Engineer: The target is a DUF465 domain-containing protein from Nitrospinota.

Target sequence: MEIKKETLEKILNSDPNFERLYSEHSKLEIKIEDLNKIRFPTTGEEIEKKQHQKQKLALKDKMELILNQAK

Starting minibinder: SLEEKLEDVEIYTKVLLRQNAGSSASVEDLEREVRRFAEMKMQAEFRERVAAEGLGEEGRERLRRELQREFEEILAAAFRLLRELIRARNQ

Analyst: All structures and binding outcomes here are computed, and none is measured in an assay.

Engineer: What happens to binding when the binder's tyrosine 12 goes to phenylalanine and phenylalanine 46 to leucine?

Analyst: It likely goes down. In the first helix, Phe12 rests on the target's Ser26 as tyrosine did. Position 46, in the second helix, makes no lasting contact either way, but binder Met40 loses touch with target Ile30. Neither substitution can be blamed alone.

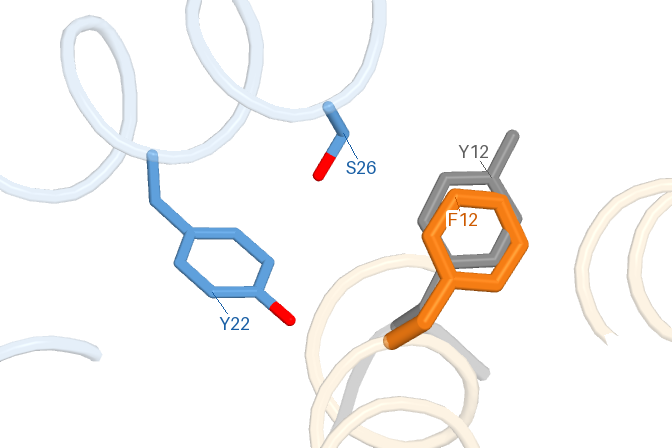
Tyrosine 12 to phenylalanine near target Tyr22 and Ser26, with the old side chain gray, the new one orange and target residues blue. In every panel, a dashed line is a polar contact in that particular model; the description keeps to bonds found in a majority of the models.

Engineer: With tyrosine 7 replacing glutamate and aspartate 10 replacing glutamate, does the binder retain, exceed or fall short of its parent's binding?

Analyst: It is predicted to fall short. Tyr7 keeps the packing on target Lys5, hydrogen-bonds to its backbone and reaches Leu8. The shorter Asp10, though, loses the salt bridge to Lys5 while staying near the target's like-charged Glu9, which may outweigh those gains.

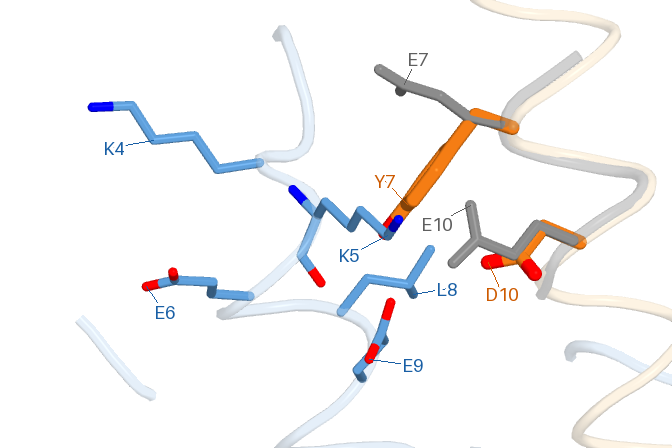
Glutamate 7 to tyrosine and glutamate 10 to aspartate, near target Lys5, Leu8 and Glu9.

Engineer: Would I regret ordering lysine 41 to glutamate?

Analyst: Probably; predicted binding gets much worse. Lys41, in the second helix, paired with target Glu29, and the variant has no reliable placement on the target. Putting acid against acid is a plausible cause.

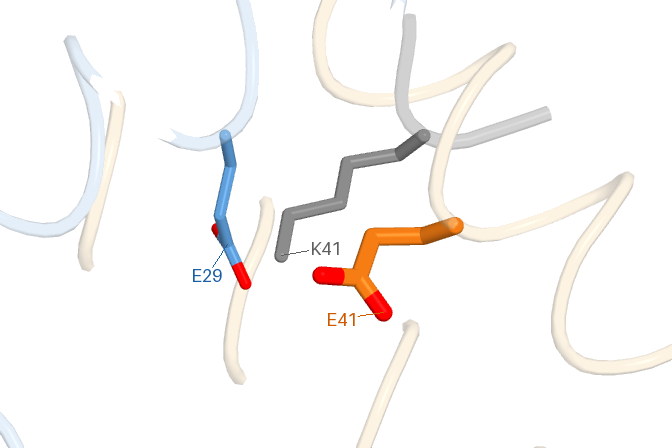
Lysine 41 to glutamate, with target Glu29.

Engineer: Does leucine 17 to phenylalanine reduce binding?

Analyst: No, predicted binding rises sharply, and this becomes the parent. Neither side chain holds a contact with the target, so the effect looks indirect, perhaps a resettling of the first helix. Binder Asp8 moves away from repulsive target Glu29 and takes over the Lys5 salt bridge from binder Glu10. The binder's Tyr12 gains a backbone hydrogen bond to target Tyr22, while its Ile11 leaves target Leu8.

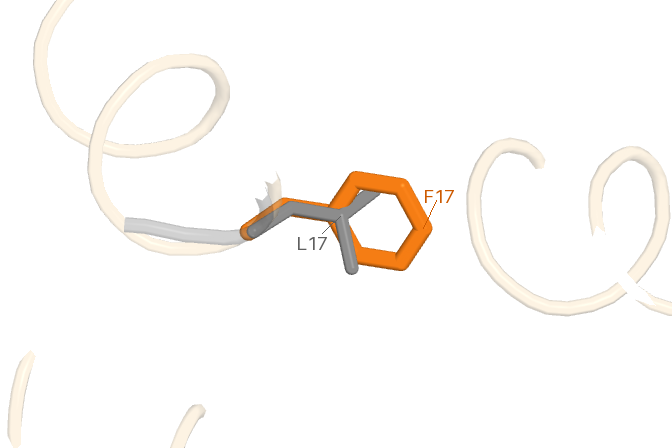
Leucine 17 to phenylalanine, with no target residue close enough to draw.

Engineer: What happens with lysine 14 to tyrosine plus alanine 44 to serine?

Analyst: Binding likely drops steeply. Tyr14 lies against target Glu9 and Leu12 but cannot replace lysine's salt bridge to Glu9. Ser44, like alanine, only grazes target Glu33. Binder Asp8 also slips from target Lys5 back toward Glu29. I suspect the lost charge pairs, though the substitutions aren't separated.

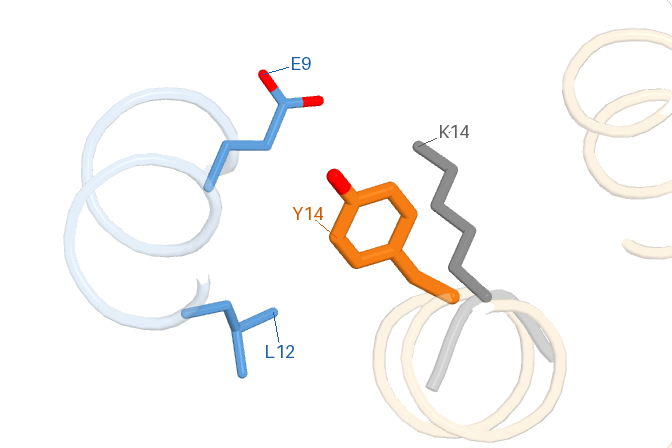
Lysine 14 to tyrosine, beside target Glu9 and Leu12.

Engineer: How does arginine 36 to glutamine with lysine 41 to methionine compare with the parent?

Analyst: It is expected to fall far short. Arg36 lay on target Ile30 and paired with Asp34, while Lys41 paired with target Glu29. With both neutralized, no dependable pose emerges, suggesting that this acidic stretch favors positive partners.

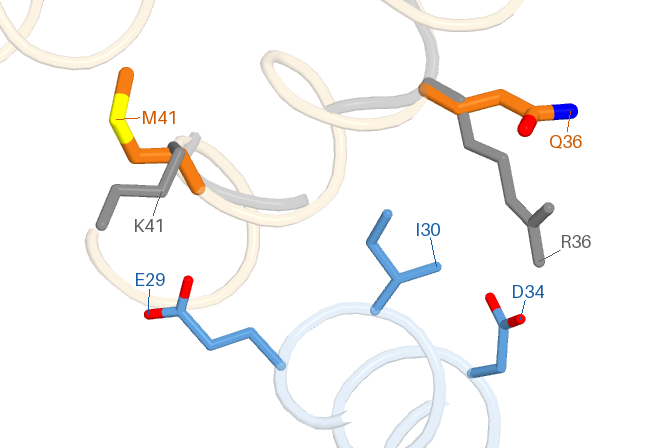
Arginine 36 to glutamine and lysine 41 to methionine, overlaid on the parent's pose near target Glu29, Ile30 and Asp34.

Engineer: Is glutamate 7 to aspartate an order I'd regret?

Analyst: Probably; modelled binding is much weaker. Asp7 still touches target Lys5, but that lysine switches from binder Asp8 to Glu10, which again sits near target Glu9. The binder's Tyr12 and Arg18 lose their backbone hydrogen bonds with target Tyr22 and Leu12. The shorter side chain may shift how the helix sits.

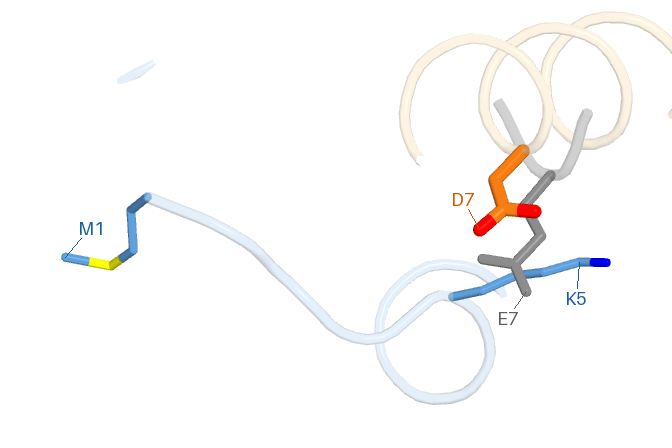
Glutamate 7 to aspartate, near target Met1 and Lys5.

Engineer: Does lysine 41 to asparagine weaken binding?

Analyst: Yes, in the prediction. Short, neutral Asn41 gives up the salt bridge to target Glu29 and finds no replacement. That fits the earlier hints that Glu29 wants a positive neighbor.

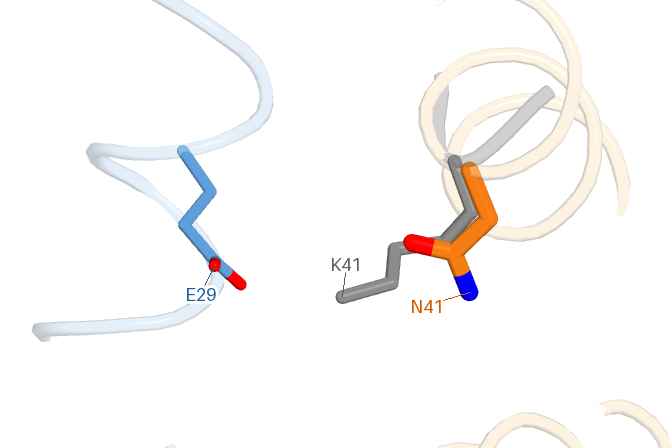
Lysine 41 to asparagine, with target Glu29.

Engineer: What does glutamine 43 to arginine do?

Analyst: Binding likely goes down. Glutamine packed on target Glu33. Arginine adds a salt bridge there, but also presses against the target's positive Lys37, and binder Lys41 loses target Glu29. The new pair may not cover those costs.

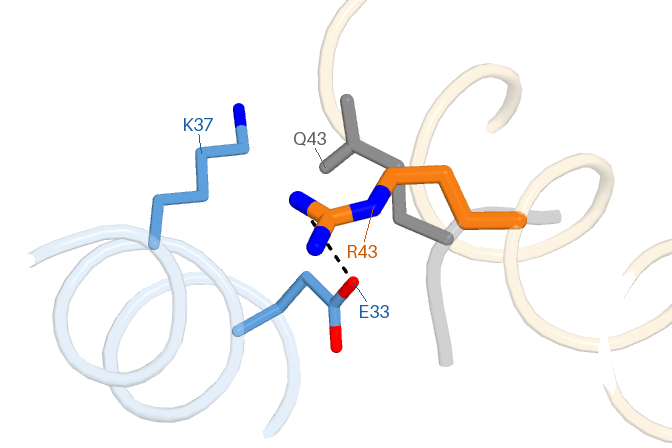
Glutamine 43 to arginine, near target Glu33 and Lys37.

Engineer: Does tyrosine 12 to arginine with alanine 44 to valine retain, exceed or fall short of the parent's binding?

Analyst: It is predicted to retain it, and the parent stays. Arg12 keeps tyrosine's contacts, adding packing on target Tyr22 and a hydrogen bond to Ser23. Val44 packs on target Glu33, which alanine only brushed. Binder Lys41 loses target Glu29, so gains and losses may cancel.

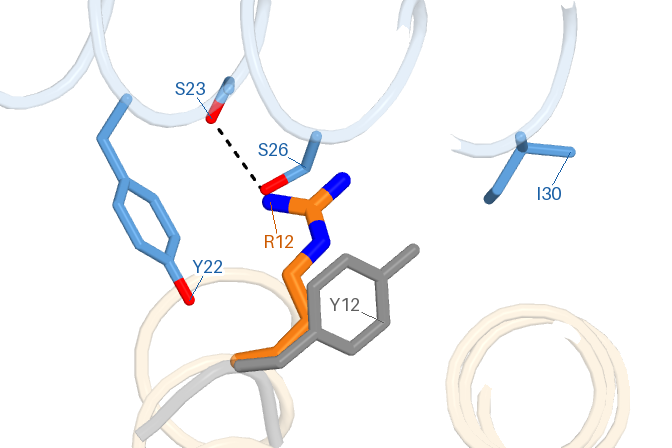
Tyrosine 12 to arginine, among target Tyr22, Ser23, Ser26 and Ile30.

Engineer: Would I regret aspartate 8 to glutamine?

Analyst: Probably; predicted binding gets worse. Neutral Gln8 forfeits the salt bridge to target Lys5 and merely skims Tyr22. Hydrogen bonds also rearrange farther along the first helix, so the charge pair may help position it.

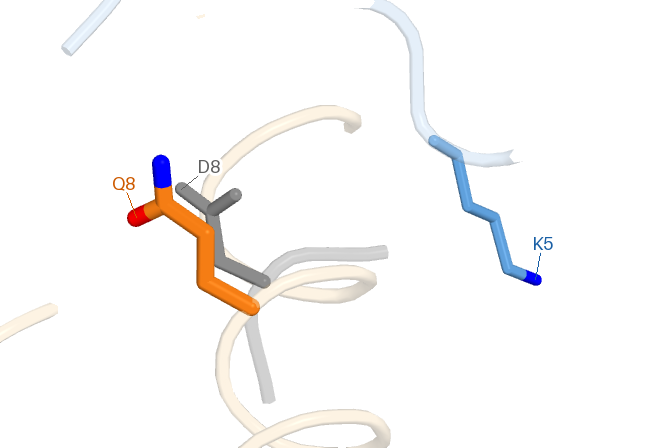
Aspartate 8 to glutamine, with target Lys5.

Engineer: Does glutamine 43 to glutamate reduce binding?

Analyst: Yes, it is expected to. Glu43 pairs with target Lys37 but sits near like-charged Glu33, mirroring arginine's problem. Binder Asp8 also loses target Lys5. Between opposite charges, neutral glutamine seems the better compromise.

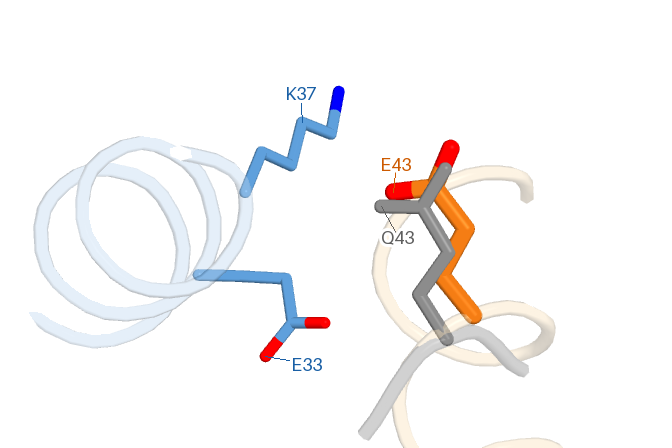
Glutamine 43 to glutamate, near target Glu33 and Lys37.

Engineer: What happens with alanine 44 to lysine and glutamate 73 to valine?

Analyst: Binding likely goes up, and both substitutions pass into the new parent. Lys44 reaches much farther than alanine, packing on target Glu33 and taking over the Glu29 salt bridge from binder Lys41, despite the target's Lys56 nearby. Binder Phe37 gains packing on target Ser26, while binder Gln43 leaves target Glu33. Position 73, in the third helix, has no stable target contact either way. Lys44 is the more visible explanation, but this step doesn't isolate it.

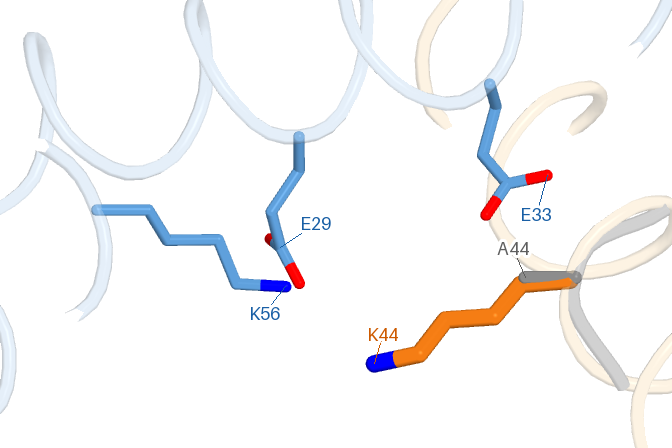
Alanine 44 to lysine, among target Glu29, Glu33 and Lys56.

Engineer: How does the binder's aspartate 29 to glutamate compare with that parent?

Analyst: It likely retains the same binding and isn't carried forward. This second-helix position keeps its charge and engages the target with neither side chain.

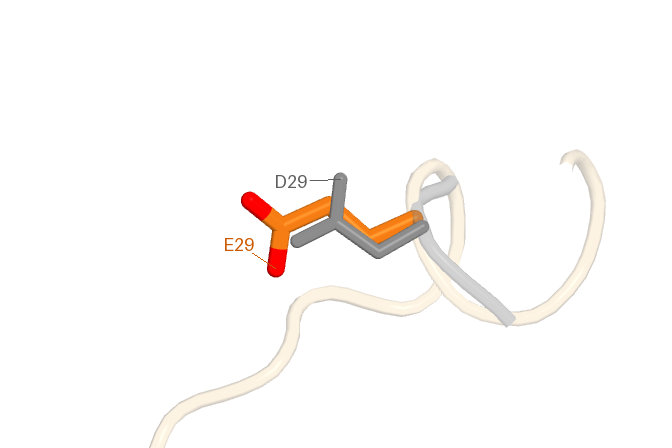
Binder aspartate 29 to glutamate, with no target residue within drawing range.

Engineer: Is lysine 44 to glutamine something I'd regret?

Analyst: Probably; predicted binding gets far worse. Gln44 only brushes target Glu29, Glu33 and Lys56, losing lysine's salt bridge and packing. The binder's Phe37 and Ile11 also come off target Ser26 and Glu9. In this parent, lysine appears to help seat the interface.

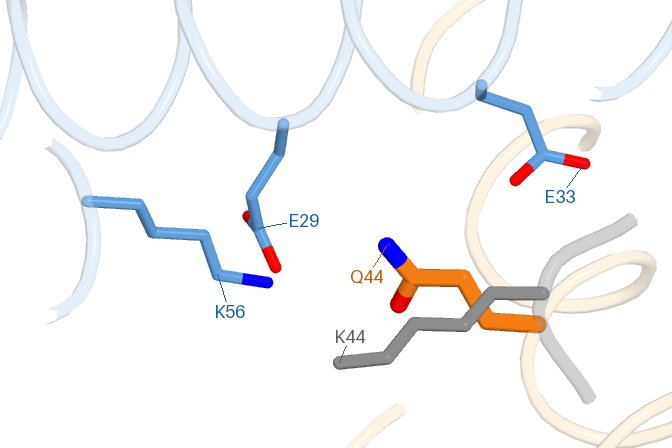
Lysine 44 to glutamine, near target Glu29, Glu33 and Lys56.

Engineer: Do methionine 40 to leucine and arginine 47 to lysine reduce binding?

Analyst: Yes, greatly, by prediction. In the second helix, branched Leu40 keeps methionine's contacts with target Glu29 and Glu33 but misses Ile30. Lys47 keeps the salt bridge to Glu33 but loses arginine's packing on target Asn36. Reach and shape seem to matter, though either substitution could be responsible.

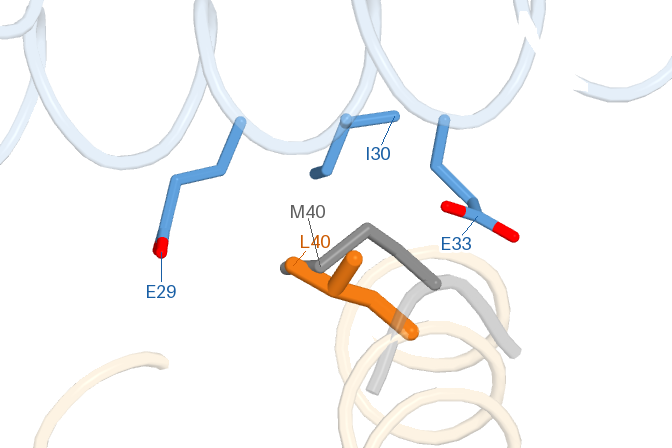
Methionine 40 to leucine, against target Glu29, Ile30 and Glu33.

Engineer: What happens with aspartate 8 to asparagine plus phenylalanine 37 to methionine?

Analyst: Binding likely falls a long way, and the complex has no trustworthy pose. The pair removes the charge that held target Lys5 and the ring that covered target Ser26 and Ile30. Both helices may lose a foothold, but I can't divide the cost.

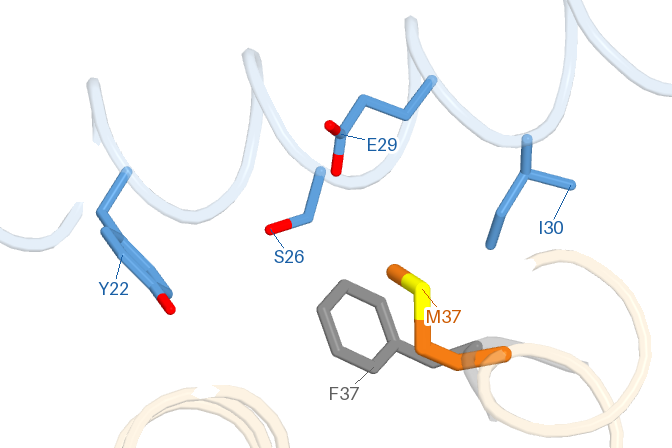
Phenylalanine 37 to methionine, near target Tyr22, Ser26, Glu29 and Ile30.

Engineer: Does glutamate 4 to aspartate retain, exceed or fall short of the parent's binding?

Analyst: It is predicted to retain it, so the parent stands. Either acid, at the start of the first helix, makes only glancing contact with target Lys5.

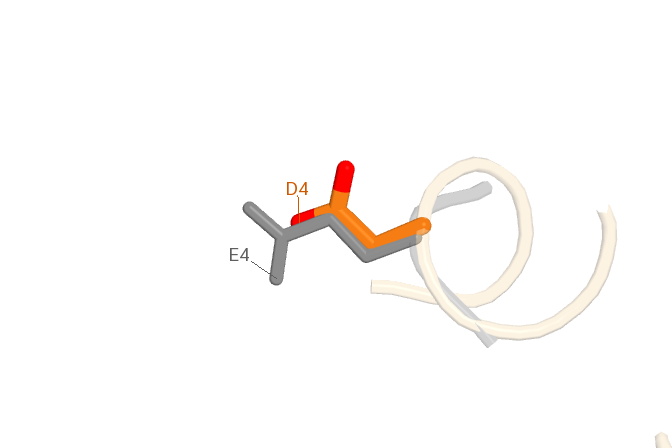
Glutamate 4 to aspartate, with no target residue near enough to show.

Engineer: Would I regret leucine 16 to valine together with lysine 44 to glutamine?

Analyst: Not really; predicted binding is about unchanged, and the parent is kept. Gln44 again loses the salt bridge to target Glu29, and position 16 has no persistent target contact before or after. Since Gln44 alone fared much worse, Val16 appears to compensate. Along the first helix, binder Val15 gains target Ser23, and binder Arg18 and Gln19 add contacts with target Glu19. Other contacts disappear, however, and similar shifts occur in weaker variants, so the recovery remains unexplained.

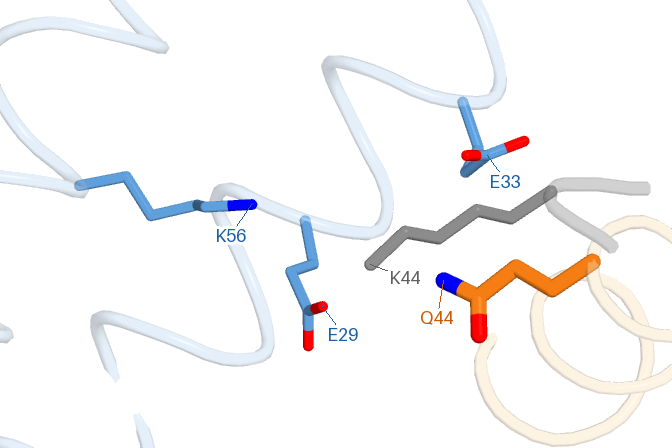
Lysine 44 to glutamine in the variant with valine 16, near target Glu29, Glu33 and Lys56.

Engineer: Which design is best overall?

Analyst: The one carrying leucine 17 to phenylalanine, alanine 44 to lysine and glutamate 73 to valine. It is predicted to bind far better than the start, with a confidently modelled interface.

Final sequence: SLEEKLEDVEIYTKVLFRQNAGSSASVEDLEREVRRFAEMKMQKEFRERVAAEGLGEEGRERLRRELQREFEVILAAAFRLLRELIRARNQ

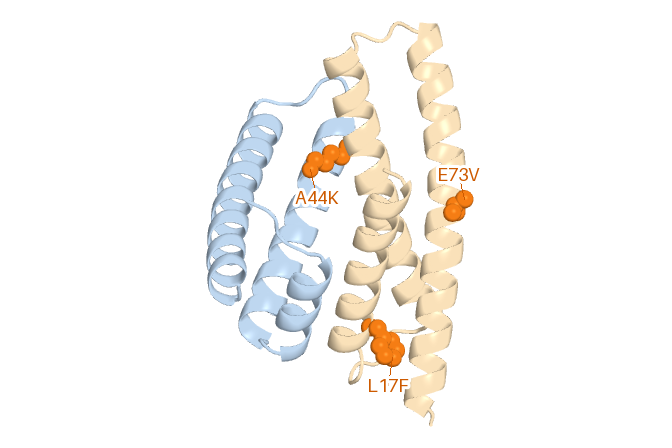
The final complex, with the target pale blue, the binder pale orange and side chains that differ from the start as orange spheres.

Engineer: What does this target want from a binder?

Analyst: The predictions favor matched charges around a packed center. On the binder's first helix, that means an acid at 8 for target Lys5, and positive side chains at 14 and 18 for target Glu9 and Glu19. Binder Ile11 and Val15 pack around target Tyr22, although neither was varied. Glutamate is preferred over aspartate at 7, and phenylalanine over leucine at 17, apparently indirectly.

On the second helix, they favor long positive side chains facing the target's acids: Arg36 for Asp34, Arg47 for Glu33, and lysine at 41 or 44 for Glu29, though Val16 can offset losing Lys44. Binder Phe37 and Met40 cover target Ile30. The evidence for 14, 36, 37, 40 and 47 comes from paired substitutions.

The predictions argue against an acid at 41, either charge at 43, neutralizing Asp8, and assuming that a similar but shorter side chain is harmless at the interface.